The binder covers a stretch of β-strands and adjoining loops on a TfoX/Sxy family protein from Pseudomonadota. This surface presents aromatic and methionine side chains, with positively charged arginines and lysines around them.

Target sequence: MSVSREFLDWVLELLAPLGAVAARRMFGGYGLFLDGLMFAIVVDDVVWFKTDSQNRERFVSIGEPPFTYQRNGKPAQLNFYRAPDEAFDAPHTLKPWARSAFEAALRASRAKSAPRPRKAVD

Starting 67-residue minibinder: GPGYTKQEIEEVKPMLRNFRDAAKKELGKKPSEPLSKEQQEEIFEFVSDMTDNAELTRLLLDEVMND

Co-folded model of the target and the binder:
């Protein structure tokens, strides 16, 4: 784990206008939650915001990369995009980015309420 | 068969492996040492939230933790 406490506290301070954001430790970093929904992760002192088709282009259009991980020796992507450095200039510049991520988490949460049949895995 | 696509499985399974390996490294465990059930459930919770697929994450958890 390589997230400094000072970085995490700073991020939480900047996010305060969004609401009662909670950080929960995970291996490798932290998850950031609002209303029980994870809307961001913090890994290696980098914030990654949750995305879907509604907000992804905001990140892509300014050149921010998705979070990647190694899948069988090849890179693979998650639906989390790097928060732009300029967003951290002030709480008011960060808030619209963080709000868009929370809205993506909320949409994902609503989609999960649909029933799914149990599936076999090979 | 009916169920999860190859793409969905390839998204979740390596993620579980990555969290497992990161957890062992952070805890100072050798690769052969098992994680506790509590540690495995923590990984389950984060991976299910990161992939938006709790059902598939649960199905793959034991395989990954025991491979």
């Amino acid at each position: 784990m390589s997230v400094s406490r000072e970085f995490l506290d700073w991020v939480l301070e900047l996010l305060a206008p969004l609401g009662a954001v909670a950080a929960r430790r995970m291996f490798g970093g932290y998850g950031l939650f609002l209303d029980g929904l994870m809307f961001a992760i913090v890994v290696d002192d980098v914030v990654w915001f949750k995305t879907d088709s509604q907000n992804r282009e905001r990140f892509v259009s300014i050149g921010e990369p998705p979070f990647t991980y190694q899948r069988n020796g090849k890179p693979a992507q998650l639906n989390f995009y790097r928060a732009p450095d300029e967003a951290f200039d002030a709480p008011h510049t960060l808030k619209p980015w963080a709000r868009s991520a929370f809205e993506a988490a909320l949409r994902a949460s609503r989609a999960k309420s649909a029933p799914r049949p149990r599936k076999a895995v090979d | 068969g009916p169920g999860y696509t190859k793409q969905e499985i390839e998204e979740v399974k390596p993620m579980l492996r990555n969290f497992r390996d990161a957890a062992k490294k952070e805890l100072g465990k050798k690769p052969s040492e098992p994680l506790s059930k509590e540690q495995q459930e923590e990984i389950f919770e984060f991976v299910s939230d990161m992939t938006d697929n709790a059902e598939l994450t649960r199905l793959l958890l034991d395989e990954v933790m025991n491979d």

At the start, the binder's first helix ran from target Y69 and R71 to the loop bearing target F27. Its second helix crossed target M26, F33 and M38, and the loop after it reached target K50 and K112. All structures and outcomes here are computational predictions, untested by experiment. Each round mutated the running best binder, beginning with this starting design.

## Round 1: D52E/L59W

D52E/L59W underperformed the starting design in silico and was dropped. Binder D52 had formed salt bridges with target K50 and K112, while L59, in the third helix, had no stable contact. The variant could not be placed reliably on the target, so neither the longer acid nor the bulky tryptophan can be singled out.

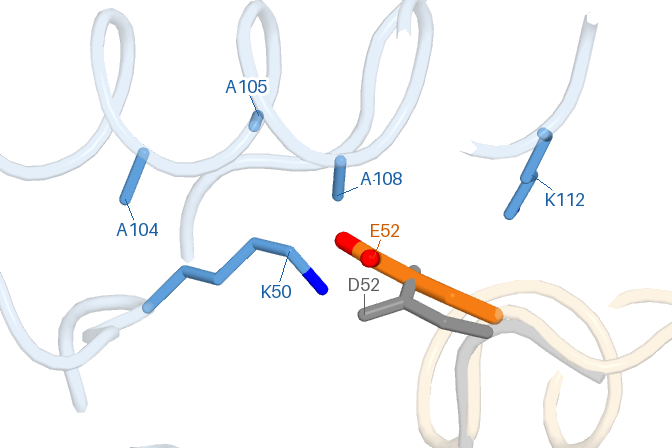
D52E, with the variant overlaid on the earlier pose, shows the old side chain in gray, the new in orange and target residues including K50 and K112 in blue. Only one of the repeated predictions is pictured each time, with dashes for its possible hydrogen bonds; the text goes by what most predictions agree on, which may be fewer bonds.

## Round 2: F46W/M50L

With F46W/M50L, predicted binding was stronger, and the pair entered the running best. Tryptophan kept the phenylalanine's contacts with target R24, R25, M26, F33 and M38, adding G31 and a hydrogen bond to the R25 backbone. Binder position 50 shifted from target L78 to M38 and F80. The larger ring, which can donate a hydrogen bond, plausibly suited these strands, though either mutation could have supplied the gain.

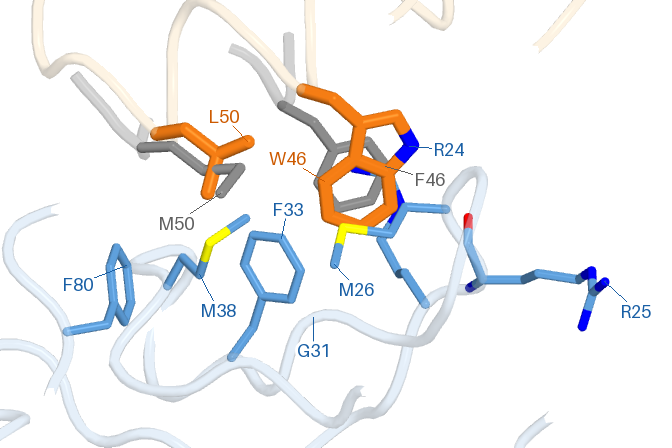
F46W/M50L beside target R24, R25, M26, G31, F33, M38 and F80.

## Round 3: P14Y

P14Y outperformed the running best in silico and was kept. In the first helix, proline had touched only target R71. Tyrosine lay along target Y69, Q70 and R71 and hydrogen-bonded to the Q70 backbone, although binder E10 lost a backbone hydrogen bond with target R71. Wider coverage may have helped, as may removing a proline from a helix.

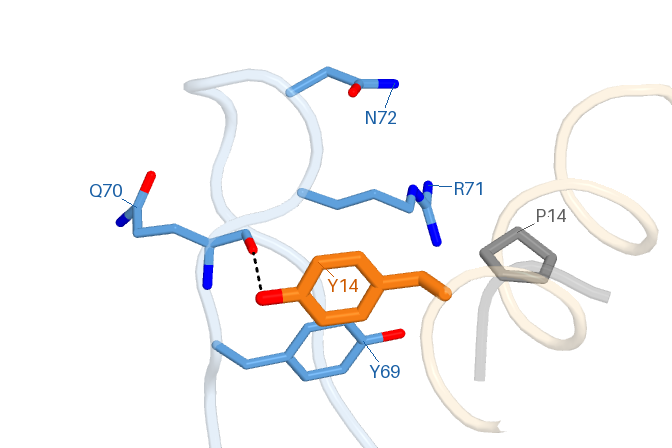
P14Y with target Y69, Q70, R71 and N72.

## Round 4: F19R/A22I

Predicted binding was weaker for F19R/A22I, which was set aside. Binder F19 had rested against target M26 and F27, whereas arginine offered a hydrogen bond to the F27 backbone. Position 22 touched target F27 either way. Contacts were gained elsewhere, but binder L50 lost target F80. Putting a charge in place of a ring on this hydrophobic patch was a possible cost.

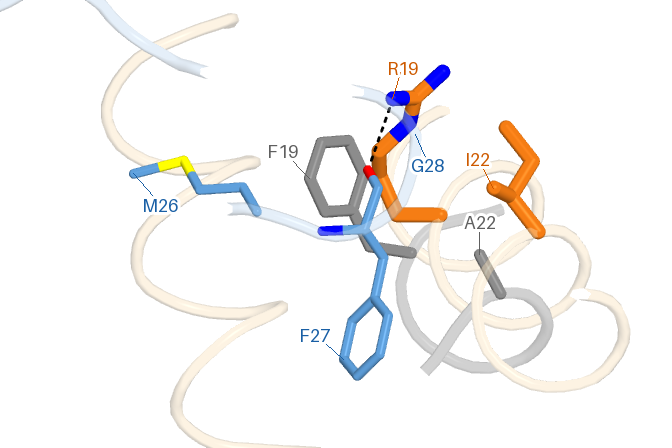
F19R/A22I near target M26, F27 and G28.

## Round 5: A22L

A22L left predicted binding essentially unchanged, so alanine stayed. Alanine had sat against target F27, while leucine only grazed the ring. Extra bulk at this point in the first helix apparently bought nothing.

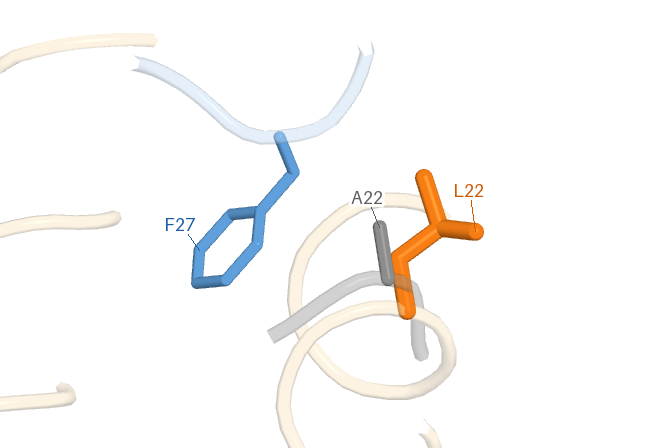
A22L next to target F27.

## Round 6: Y14I

Y14I strengthened predicted binding and became the running best. Isoleucine gave up target Y69 and Q70, including the hydrogen bond, but kept R71 and reached K74 and A76. Binder E11 and M15 also met target A76, while binder R17 came near the like-charged target R71. A compact, branched side chain may have let the helix settle more snugly, outweighing the lost bond.

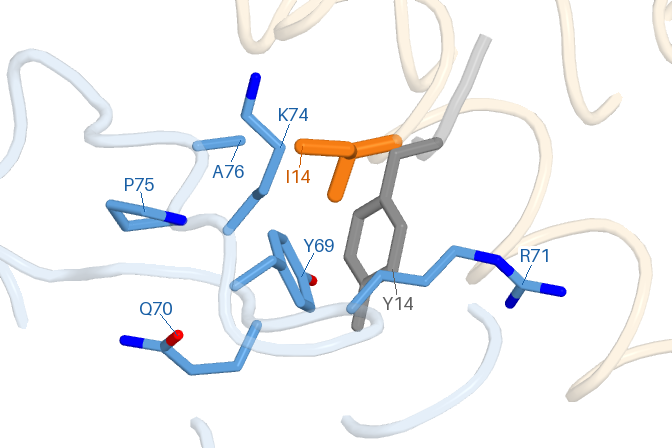
Y14I among target Y69, Q70, R71, K74, P75 and A76.

## Round 7: E11D

E11D underperformed in silico, and glutamate was retained. Aspartate carries the same charge but is one methylene shorter, and it lost the contact with target A76, as did binder M15. This suggests that reach mattered at this first-helix position.

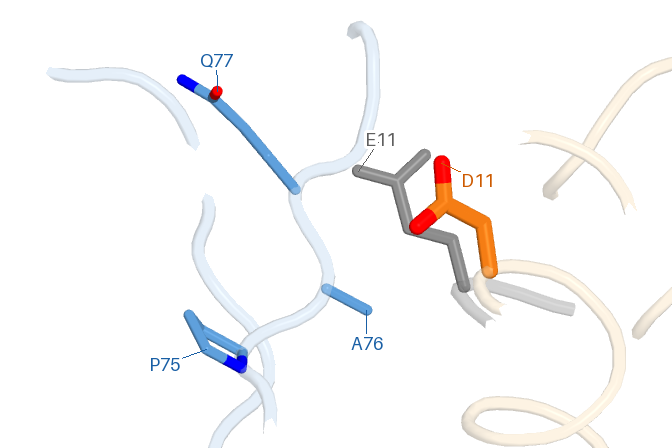
E11D opposite target P75, A76 and Q77.

## Round 8: I14V/R17I

The I14V/R17I variant had weaker predicted binding and was not kept. Valine held target A76 but lost R71 and K74, while isoleucine at 17 touched target R71 without the charge conflict. Binder E11 and M15 lost target A76, and binder N18 traded a hydrogen bond with target R71 for contact with Y69. Thinner packing may have outweighed any electrostatic relief, but the mutations were not tested separately.

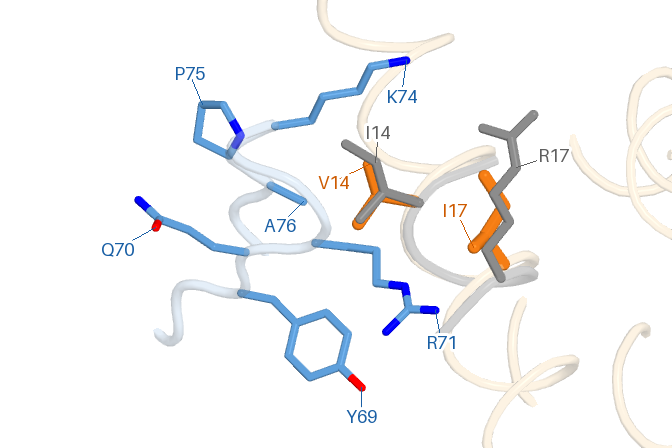
I14V/R17I with target residues including Y69, R71, K74 and A76.

## Round 9: E26Y

E26Y underperformed by a wide margin in silico and was discarded. In the first helix, glutamate had formed a salt bridge with target R25 and leaned on F27. Tyrosine kept target F27 and reached M1, but could not replace the charge pair. That loss probably mattered, although binder M15 also lost target A76 and binder N18 its hydrogen bond to target R71.

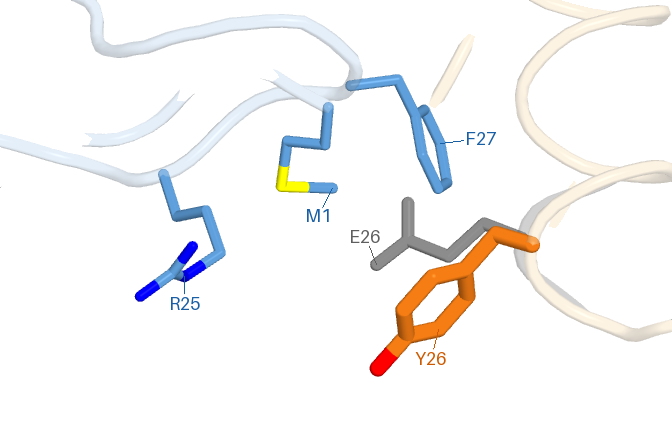
E26Y beside target M1, R25 and F27.

## Round 10: M15V

Predicted binding grew stronger with M15V, which was carried forward. Methionine had touched target Y69, A76 and L78, and valine touched only Y69. However, binder I14 and N18 now met target Y69 too, though N18 lost its hydrogen bond to target R71. The smaller residue perhaps let its neighbours approach the tyrosine.

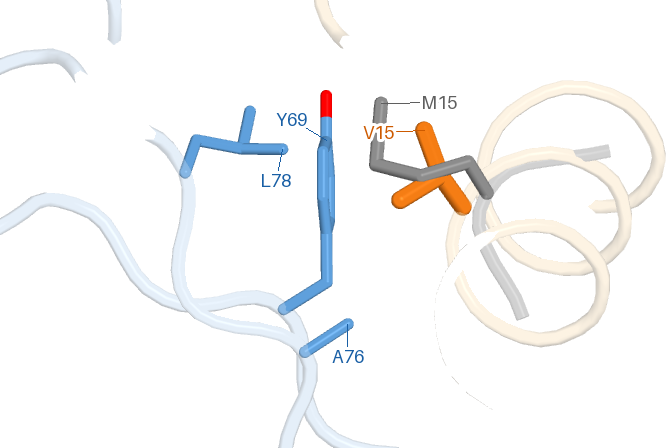
M15V facing target Y69, A76 and L78.

## Round 11: D49L

D49L performed on a par with the running best in silico and was not adopted. On the second helix, leucine added target F33 to the existing M38 contact, while binder A22 lost target F27. More hydrophobic contact locally brought no net benefit.

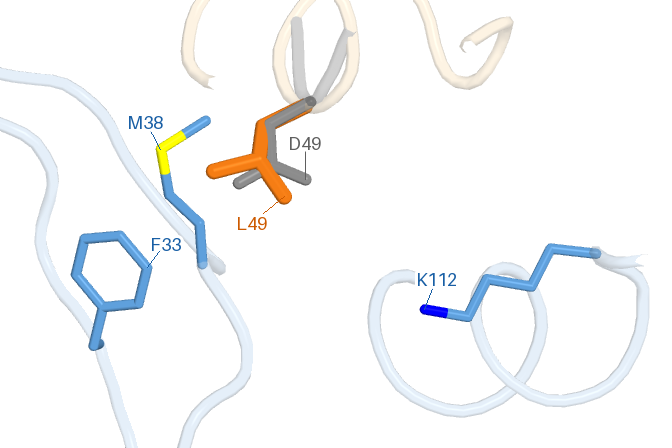
D49L near target F33, M38 and K112.

## Round 12: E8I

E8I made no appreciable difference to predicted binding, and E8 remained. This first-helix glutamate had paired with target R116 in the starting design, but had no lasting partner in the running best. Isoleucine found none either.

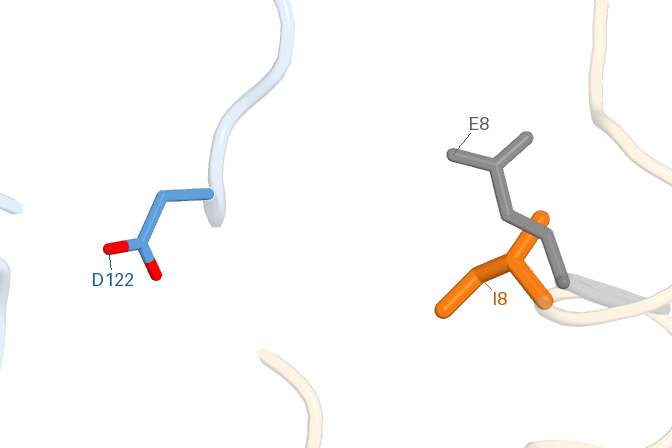
E8I shown with target D122.

## Round 13: E8D

With E8D, predicted binding stayed about level, leaving the running best in place. Neither acid held a target contact, which may explain why shortening was tolerated here but not at binder position 11.

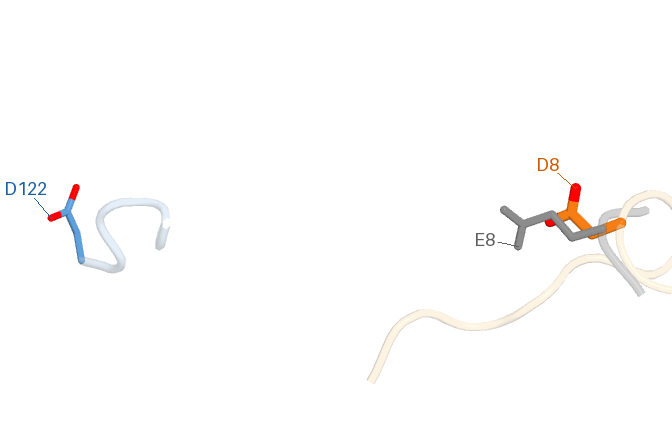
E8D and target D122.

## Round 14: I43M/D52Q

I43M/D52Q weakened predicted binding and was rejected. In the second helix, methionine lost isoleucine's contact with target F27, although binder L27 gained one. Neutral glutamine gave up the salt bridges to target K50 and K112 and merely brushed K50 and A108. Either loss could account for the result.

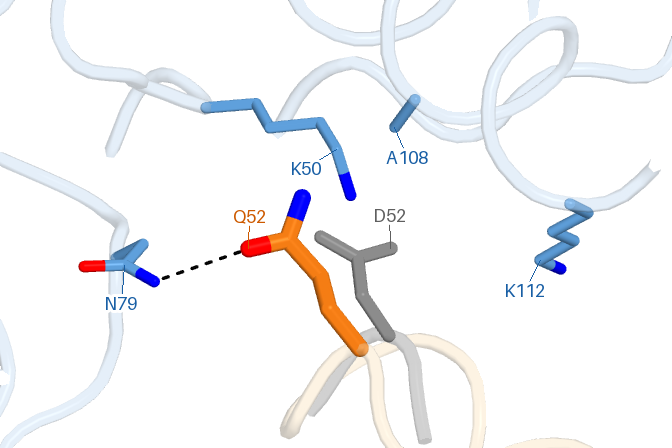
D52Q with target K50, N79, A108 and K112.

## Round 15: E8R

E8R roughly matched the running best in silico and was not kept. Arginine, like glutamate, made no persistent contact, and binder N18 lost a hydrogen bond to the target Q70 backbone. Even charge reversal seemed to matter little here.

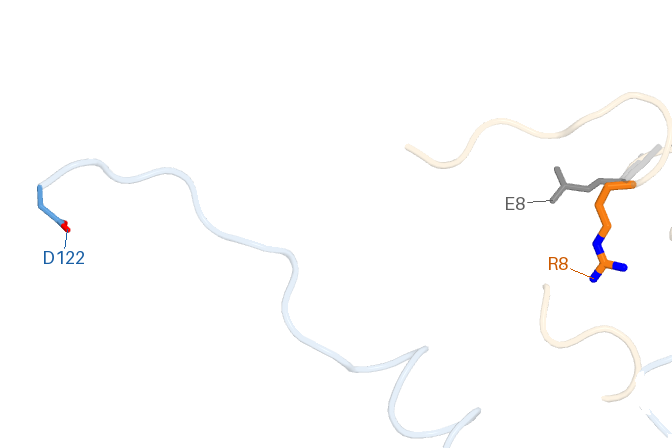
E8R drawn with target D122.

## Round 16: P2E

Predicted binding was much the same after P2E, so proline stayed. In the binder's opening loop, proline had touched target A120, and glutamate had no regular partner. That contact between chain ends probably contributed little.

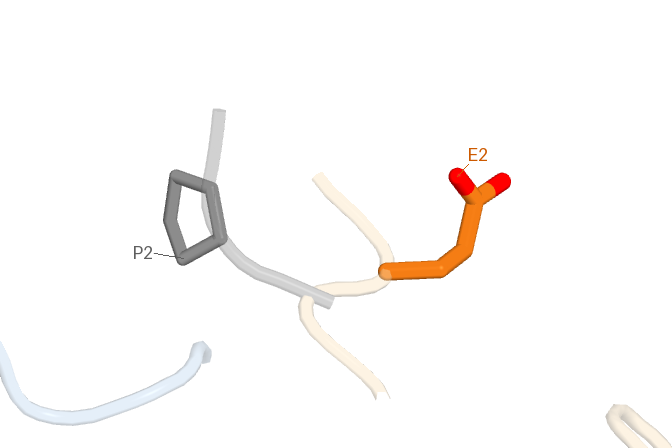
P2E, with the old binder overlaid on the new pose and no target residue near enough to draw.

## Round 17: R17Y/Q39N

R17Y/Q39N outperformed the running best in silico and replaced it. Tyrosine kept the contact with target R71 while removing a nearby positive charge, and aromatic rings generally pair well with arginine. In the second helix, N39 skimmed target F27, where Q39 had no stable contact. Binder I14 also gained target Q70, and binder L27 gained target F27. Relief of repulsion is a reasonable explanation, but R17Y was not tested alone.

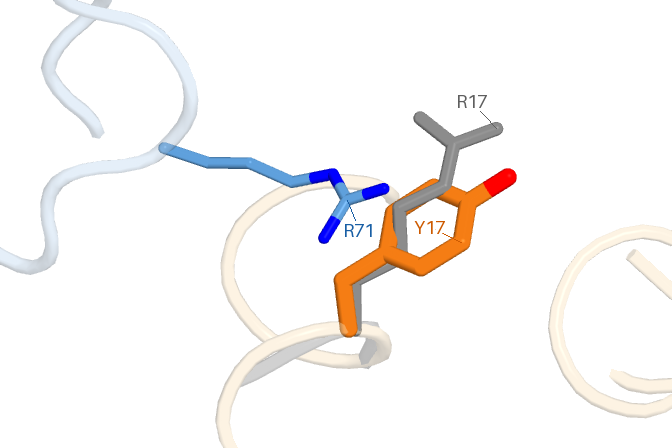
R17Y beside target R71.

## Round 18: E11I

E11I was about neutral for predicted binding, and glutamate was kept. Isoleucine preserved the contact with target A76, though binder I14 lost target Q70. Together with E11D, this suggests that reaching target A76 mattered more than charge.

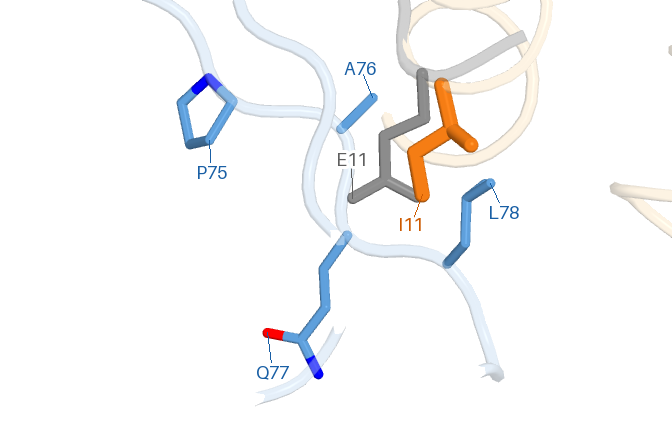
E11I opposite target P75, A76, Q77 and L78.

## The resulting design

The best design overall came from round 17 and far outperformed the start in silico. It differed from the start by P14I/M15V/R17Y/Q39N/F46W/M50L.

Final sequence: GPGYTKQEIEEVKIVLYNFRDAAKKELGKKPSEPLSKENQEEIFEWVSDLTDNAELTRLLLDEVMND

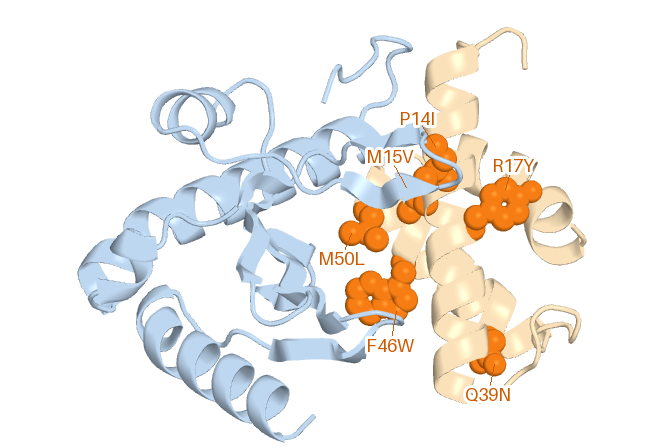
The final complex, with the target in pale blue, the binder in pale orange and side chains that differ from the start as orange spheres.

Along the binder's first helix, the predictions favor compact hydrophobic residues facing target Y69 and A76: isoleucine at 14 and valine at 15, with a side chain at 11 that reaches target A76. Tyrosine at 17, against target R71, was favored together with asparagine at 39. On the second helix, the favored pair was tryptophan at 46 and leucine at 50, covering the hydrophobic strand surface around target M26, F33, M38 and F80.

The predictions also favor keeping binder F19 and I43 around target F27, and acids at the basic rim: binder E26 for target R25, and binder D52 for target K50 and K112. The evidence is clearest for E26, since the others were changed only in pairs. Binder positions 2, 8, 22 and 49 tolerated the substitutions tried without benefiting. The changes to avoid appear to be breaking those salt bridges, putting a charge at 19, and shortening 11 or 14 until they lose their target contacts.